The target was an HNH nuclease domain-containing protein from Cloacibacterium, possibly just one domain of it, with this sequence: MMKEFRYHPEIEGLKINEDGSEIFLNDQRVEIVERPDKFKHIYYKNKIVSISRLILECWVGMPPEPKLIAKHKDLDQSNFHYTNLEWGTRGGNPQFPTKLTKEQELEIIEKYKSGVSLNKLHQEYSIAVTTVKKVIKRYENR

The starting design was a helical minibinder of 80 residues: SEPLFARMRQVILRVMQQGDYSALEEFIDFLNEATPDEIDELIDYLEENDFAAVLGDEEDAEGMLEWLRGVVRYKRRAMQ

In silico complex, binder last:
């Protein structure tokens, strides 16, 4: 089955598939760059251009207001499928952090050992419950 | 400038530790407007102020610094 691509409404010749795994500019594949924090981008005309914005612009449409940013709907920052992306406001509801500091991990472990619930920990650190569980599991399996 | 770089360090920390999309947009806006020399100065600032210890993860800190060096290399080639 062939992958579907949609063209960018303003960048001539640029097309991207449903989850931004493949990008072409004038039928030439464009390199996708990924940072340690899972942010993905390309270089275009001397600028860093976010993959999440390109996916939305090609598959959903240009932002209805110029100050909107591309946001993930779920807590999985690696899920770039266009159905998981939306235009949203800056400074709105924050996403759960994807990375804890080592100090924060140790604090979570000590609080867990003292009886603090997973629900309180995920709320206190603004992280997913599954992240809290992973931190505790790594400590227990050391 | 040092106040700008101190701001950018806080922005980078919010991105890497909290997944803050507003901070991400601010960081990208800075990088897109900065000269290669300004980004090199930011890299020097982060190294001189022990970014790895502040982030709490040496591998991720080195990954971010190397990514920034890649941005500098890209911008310098684009100036040719």

The site lay mostly on the target's strands and loops. It offered nonpolar and aromatic surface at F39, Y43, I48 and I69, surrounded by basic residues such as R35, K47, R53, K71 and R90. All the structures and outcomes that follow are model predictions, and none comes from an experiment.

The binder met this site mainly with its second and fifth helices. Along helix 2, its Y21 and E25 faced the target's I69 region, L24 and I28 rested on the target's F39, and I28, L31 and N32 gathered around the target's I48. From helix 5, M64 and W67 lay against the target's R35, W67 and V71 against I48, and Y74 against Y43 and N46. Each candidate made a substitution in the running best, which at first was the starting design.

The first candidate, V71I in helix 5, ranked lower than the running best. Isoleucine packed against the target's I48 just as valine had, but the binder's W67 left I48 and picked up F39, while its F27 lost touch with the target's R35. The extra carbon may have crowded an already well-filled patch, so valine stayed.

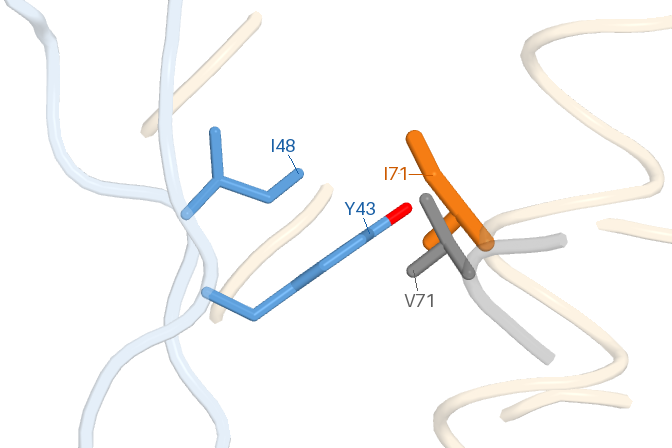
V71I beside the target's Y43 and I48, with the old side chain in gray, the new one in orange and target residues in blue. Dashes in these pictures mark polar contacts in a single prediction; the text counts only contacts that most of the models share.

Q17E, in helix 1, underperformed in silico. Glutamine had only grazed the target's T98, whereas glutamate lay against T130. In helix 2, the binder's Y21 traded the target's K71 for Q77, S22 reached I69, and E25 stopped packing against R90. That rearrangement may have cost more than the new contacts offered.

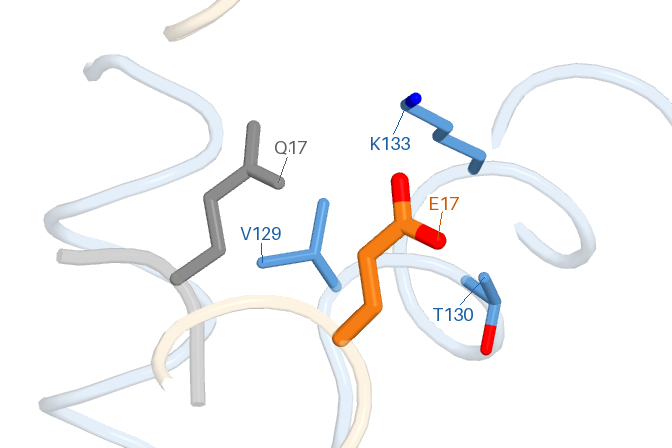
Q17E with the target's V129, T130 and K133, the old binder superimposed on the new pose.

With N32Y, in helix 2, the design scored far below the running best. The asparagine had nestled against the target's K47 and I48 and made a hydrogen bond to the backbone of I48. With tyrosine there, the binder could not be placed with any confidence. A short amide is well suited to meeting an exposed strand edge, and a ring probably could not fit the same space.

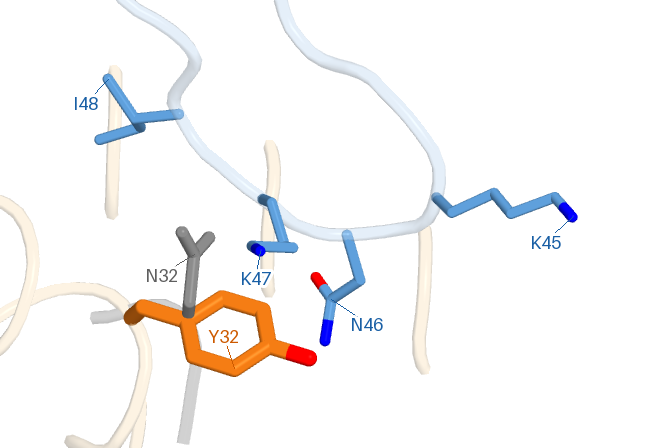
N32Y and the target's K45, N46, K47 and I48.

Q17Y ranked about level with the running best. The glutamine's light touch on the target's T98 gave way to a tyrosine with no lasting target contact. A large ring seemed to be tolerated at this fringe position without adding anything, and glutamine was kept.

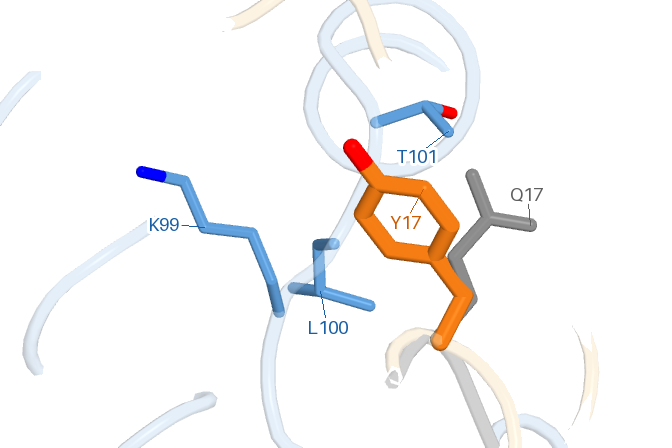
Q17Y with the target's K99, L100 and T101.

L55T, in helix 4, also left the ranking essentially unchanged. Neither leucine nor the smaller, more polar threonine held a contact with the target. The binder's F27 did slip off the target's R35, at no evident cost.

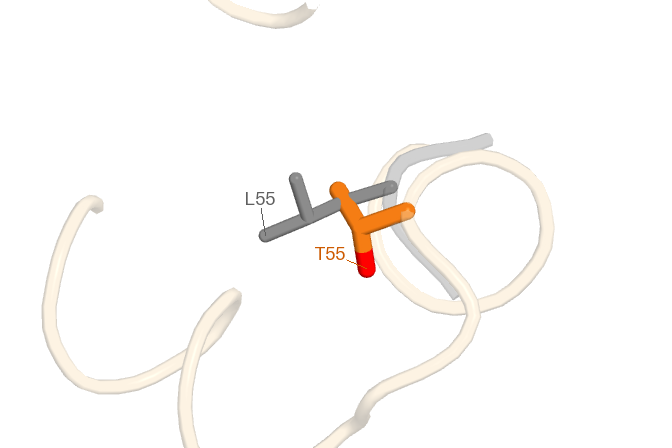
L55T, with no target residue near enough to be drawn.

The candidate carrying N32W was expected to be a much weaker binder. Where asparagine had bonded to the backbone of the target's I48, tryptophan left the complex without a reliable pose. Its ring system can donate a hydrogen bond, but presumably not from the spot that the compact amide occupied.

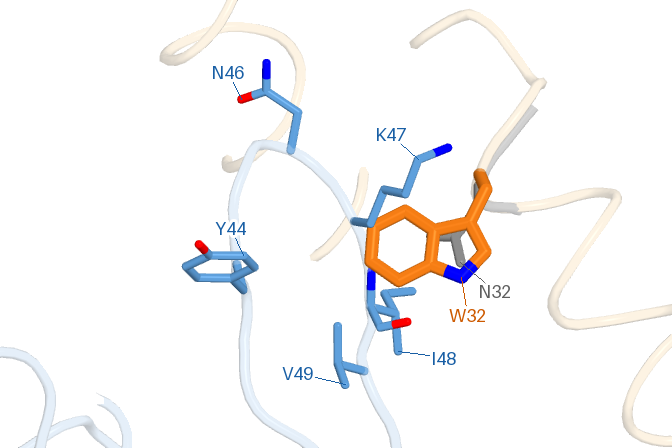
N32W laid onto the earlier design's pose, with the target's Y44, N46, K47, I48 and V49.

Y21L, in helix 2, scored on a par with the running best. Tyrosine had packed against the target's I69, K71 and Q95 and hydrogen-bonded to the backbone of H72. Leucine kept only the K71 contact, and the binder's E25 also lost its packing on R90. Tyrosine remained, though its many contacts were apparently worth less than they looked.

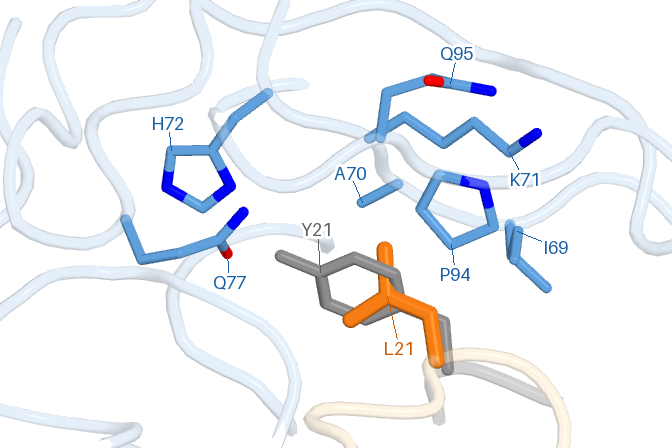
Y21L among the target's I69, K71, H72, Q77 and Q95.

E25R, one turn along the same helix, ranked lower. Glutamate had lain against the target's I69 and R90 and formed a salt bridge with R90. Arginine instead brought a positive charge close to both R53 and R90, so an attraction had probably turned into a repulsion.

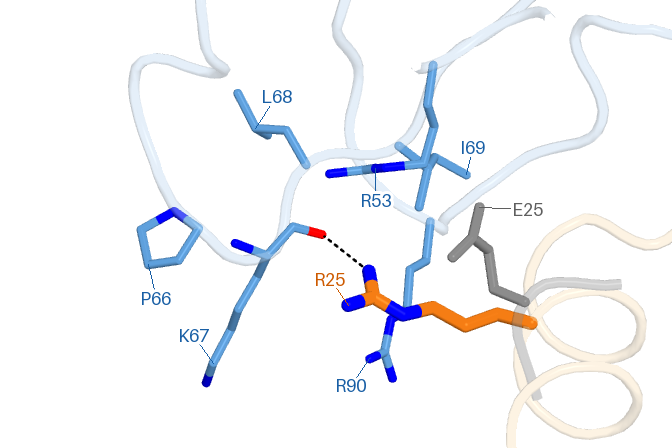
E25R with the target's R53, I69 and R90.

N32I underperformed by a wide margin in silico and gave no trustworthy pose. Isoleucine is much closer to asparagine in size than the aromatics are, but it branches near the main chain and has no polar group to offer the backbone of the target's I48. Bulk alone therefore seemed an incomplete explanation for this position's sensitivity.

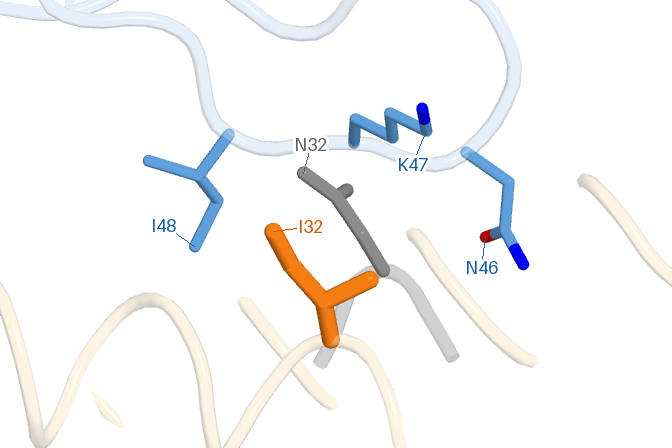
N32I next to the target's N46, K47 and I48.

E25L scored below the running best. The salt bridge to the target's R90 disappeared, and leucine only brushed I69. The pose shifted as well, pulling the binder's Y21 off the target's K71, its F27 off R35, and its N32 out of its packing against I48. Since a neutral residue and a positive one had both fallen short, the negative charge itself probably mattered here.

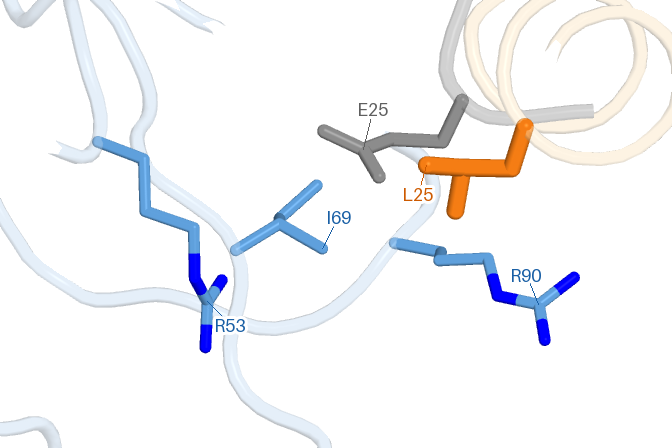
E25L with the target's R53, I69 and R90.

For N32E, the prediction was a much weaker binder. Glutamate still packed against the target's K47 and still hydrogen-bonded to the backbone of I48, but it no longer packed against I48. Those contacts hardly account for so large a drop. Taken together, the substitutions here suggested a need for asparagine's particular combination of short reach and neutral, polar chemistry.

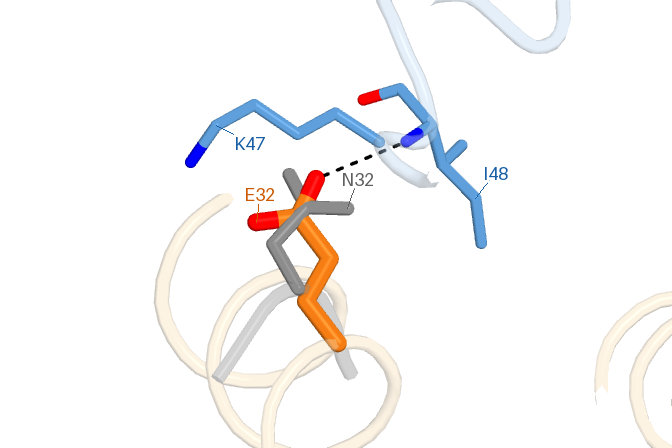
N32E against the target's K47 and I48.

V15I, in helix 1, outperformed the starting design in silico and became the running best. Isoleucine, like valine, only skimmed the target's R35 and D37. The differences appeared next door, where the backbone of the binder's M16 gained a hydrogen bond to the target's H122 and its Q17 came to rest on V129. The larger side chain may have helped helix 1 settle, although its own contacts did not explain the gain.

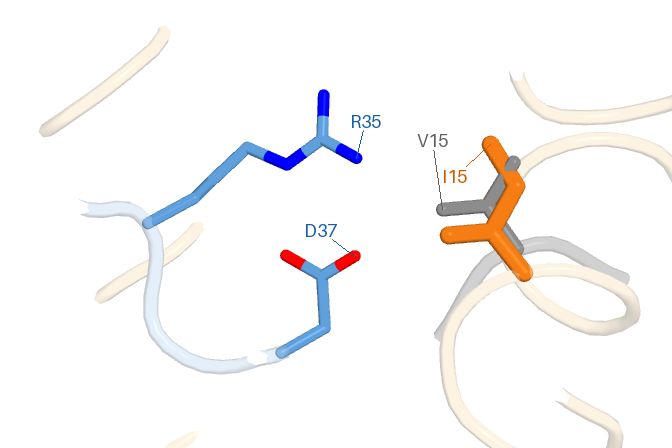
V15I near the target's R35 and D37.

D44E, in helix 3 of this new running best, made no real difference to the ranking. Neither acid had a steady partner on the target, so the substitution merely lengthened a side chain away from the interface. It was not carried forward.

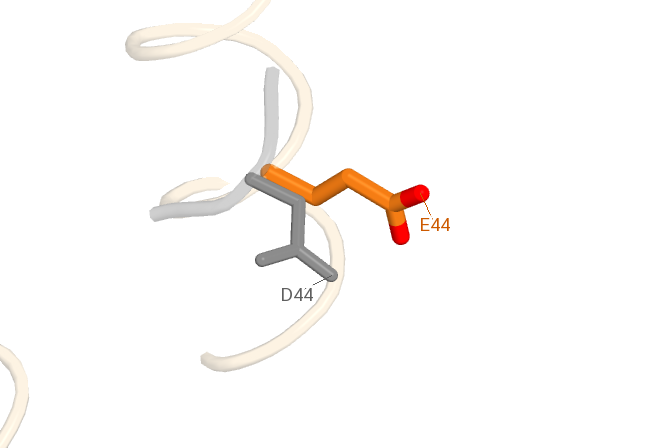
D44E, where no target residue lies close enough to be shown.

Y21E ranked higher and joined V15I in the running best. In the design it was made from, tyrosine had packed against the target's I69 and K71 and hydrogen-bonded to Q77 and the backbone of H72. Glutamate kept the K71 packing and the backbone bond, and added a further hydrogen bond to H72. Nearby, the backbone of the binder's G19 now bonded to the target's Q77, while its F27 lost R35. Given leucine's earlier neutral result, the ring looked dispensable, and the gain plausibly came from an acid that could accept hydrogen bonds in basic surroundings.

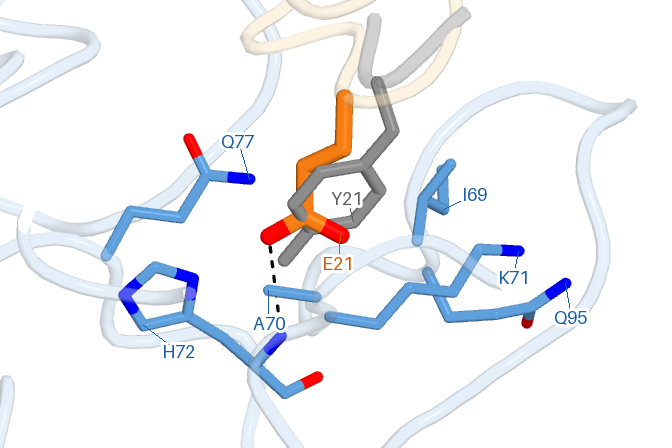
Y21E among the target's I69, K71, H72, Q77 and Q95.

With R14K, in helix 1, the design scored about the same as the running best. Arginine had hydrogen-bonded to the target's N93, whereas lysine found no lasting partner, and the binder's E21 gained a hydrogen bond to the target's Q77. Either the changes offset each other or neither counted for much. Arginine was retained.

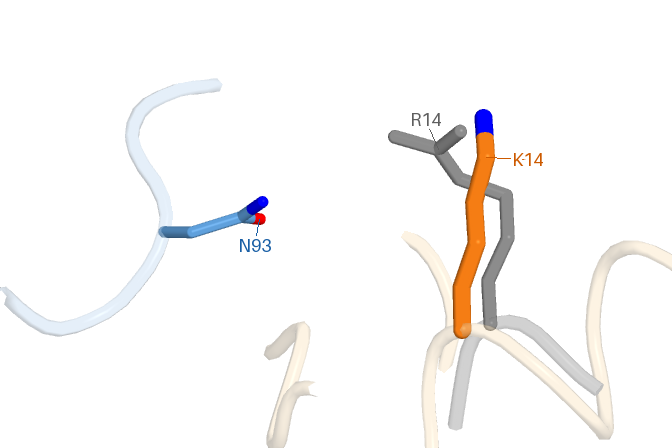
R14K and the target's N93.

L24N, in helix 2, was expected to be a stronger binder and became the running best. Leucine had simply packed against the target's F39. Asparagine preserved that contact and added a hydrogen bond to R35. The position lay between an aromatic ring and a charged group, and a small amide could apparently serve both.

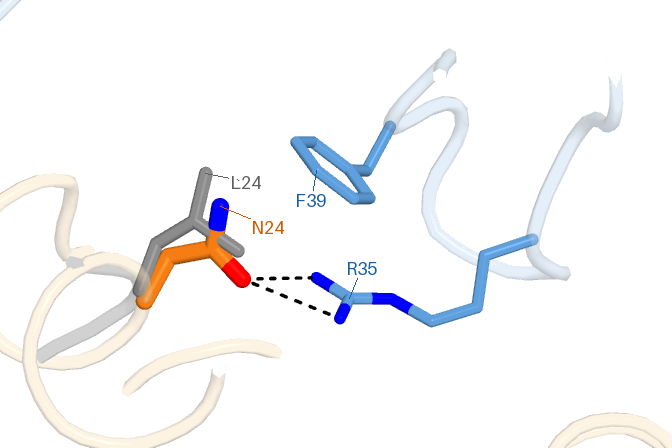
L24N with the target's R35 and F39.

I15K neither outperformed nor underperformed the running best in silico. Where isoleucine had only skimmed the target's R35 and D37, lysine packed against D37, formed a salt bridge with it and hydrogen-bonded to its backbone. The binder's M16, F27 and D60 also gained contacts with the target's D37, R35 and P36, respectively. These additions did not translate into a higher rank, perhaps because exposed polar contacts must compete with water. Isoleucine stayed.

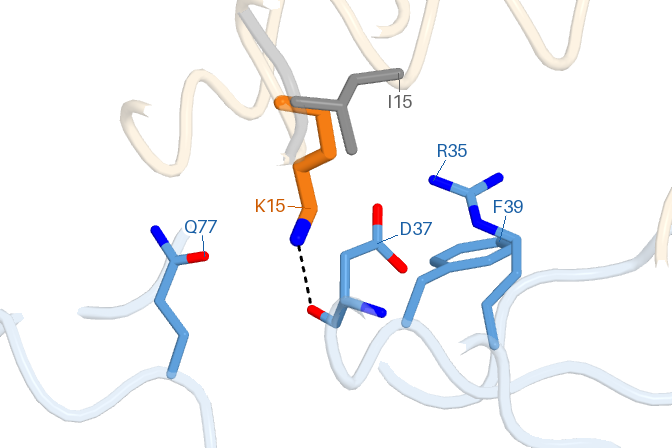
I15K with the target's R35, D37, F39 and Q77, the old binder superimposed on the new pose.

E33S, in helix 2, ranked alongside the running best and was not adopted. Glutamate had formed a salt bridge with the target's K47, and serine made no steady contact in its place. This charge pair therefore seemed optional, in contrast to the one made by the binder's E25.

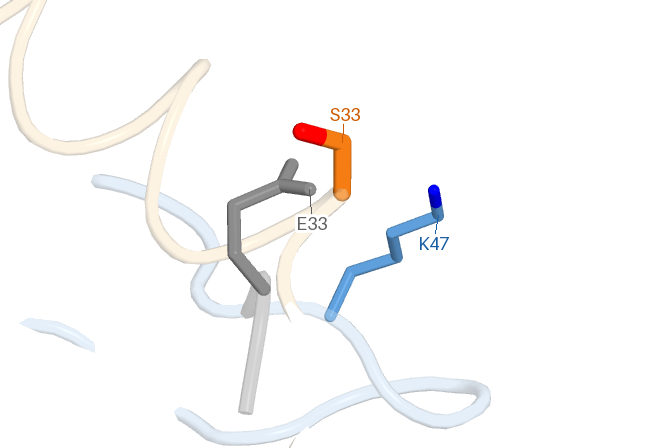
E33S and the target's K47.

The best design overall carried V15I, Y21E and L24N. It ranked far higher than the starting design, and its interface was predicted with confidence. In that model, the binder's E25 formed salt bridges with both R53 and R90 of the target, and its D29 also paired with R90.

Its sequence was: SEPLFARMRQVILRIMQQGDESANEEFIDFLNEATPDEIDELIDYLEENDFAAVLGDEEDAEGMLEWLRGVVRYKRRAMQ

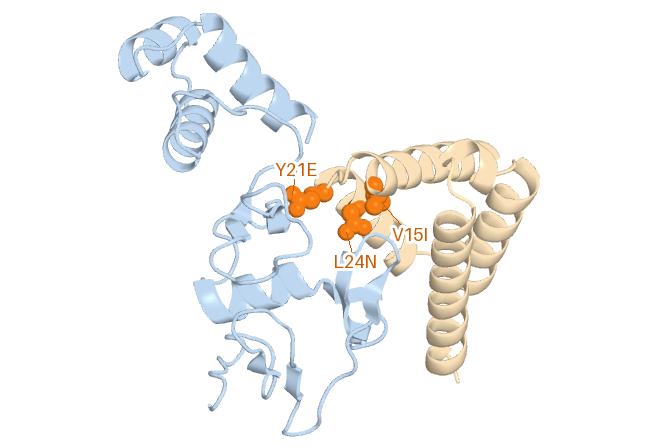
The whole final complex, with the target in pale blue, the binder in pale orange and the side chains that differ from the start as orange spheres.

So what did this target want from a binder? Above all, the predictions favored asparagine at binder position 32, tucked against the target's K47 and I48 and bonded to the I48 backbone. Aromatic, branched nonpolar and acidic replacements all ranked far lower. Around it, the binder's I28, L31, W67 and V71 covered the target's I48, with M64 on R35 and Y74 on Y43 and N46. Of these, only position 71 was varied, and valine was preferred to the larger isoleucine.

Along the rest of helix 2, the predictions favored polar side chains matched to their neighbors: glutamate at 25 facing the target's R53 and R90, glutamate at 21 beside K71 and H72, and asparagine at 24 reaching both R35 and F39. In helix 1, they preferred isoleucine to valine at 15, with lysine doing about as well as isoleucine. The substitutions tried at binder positions 14, 33, 44 and 55 mattered little.

They argued against replacing N32, removing or reversing the charge at 25, adding bulk at 71, and placing glutamate at 17. They also gave reason not to judge a design by how many contacts it made, since some could be gained or lost without moving its predicted rank.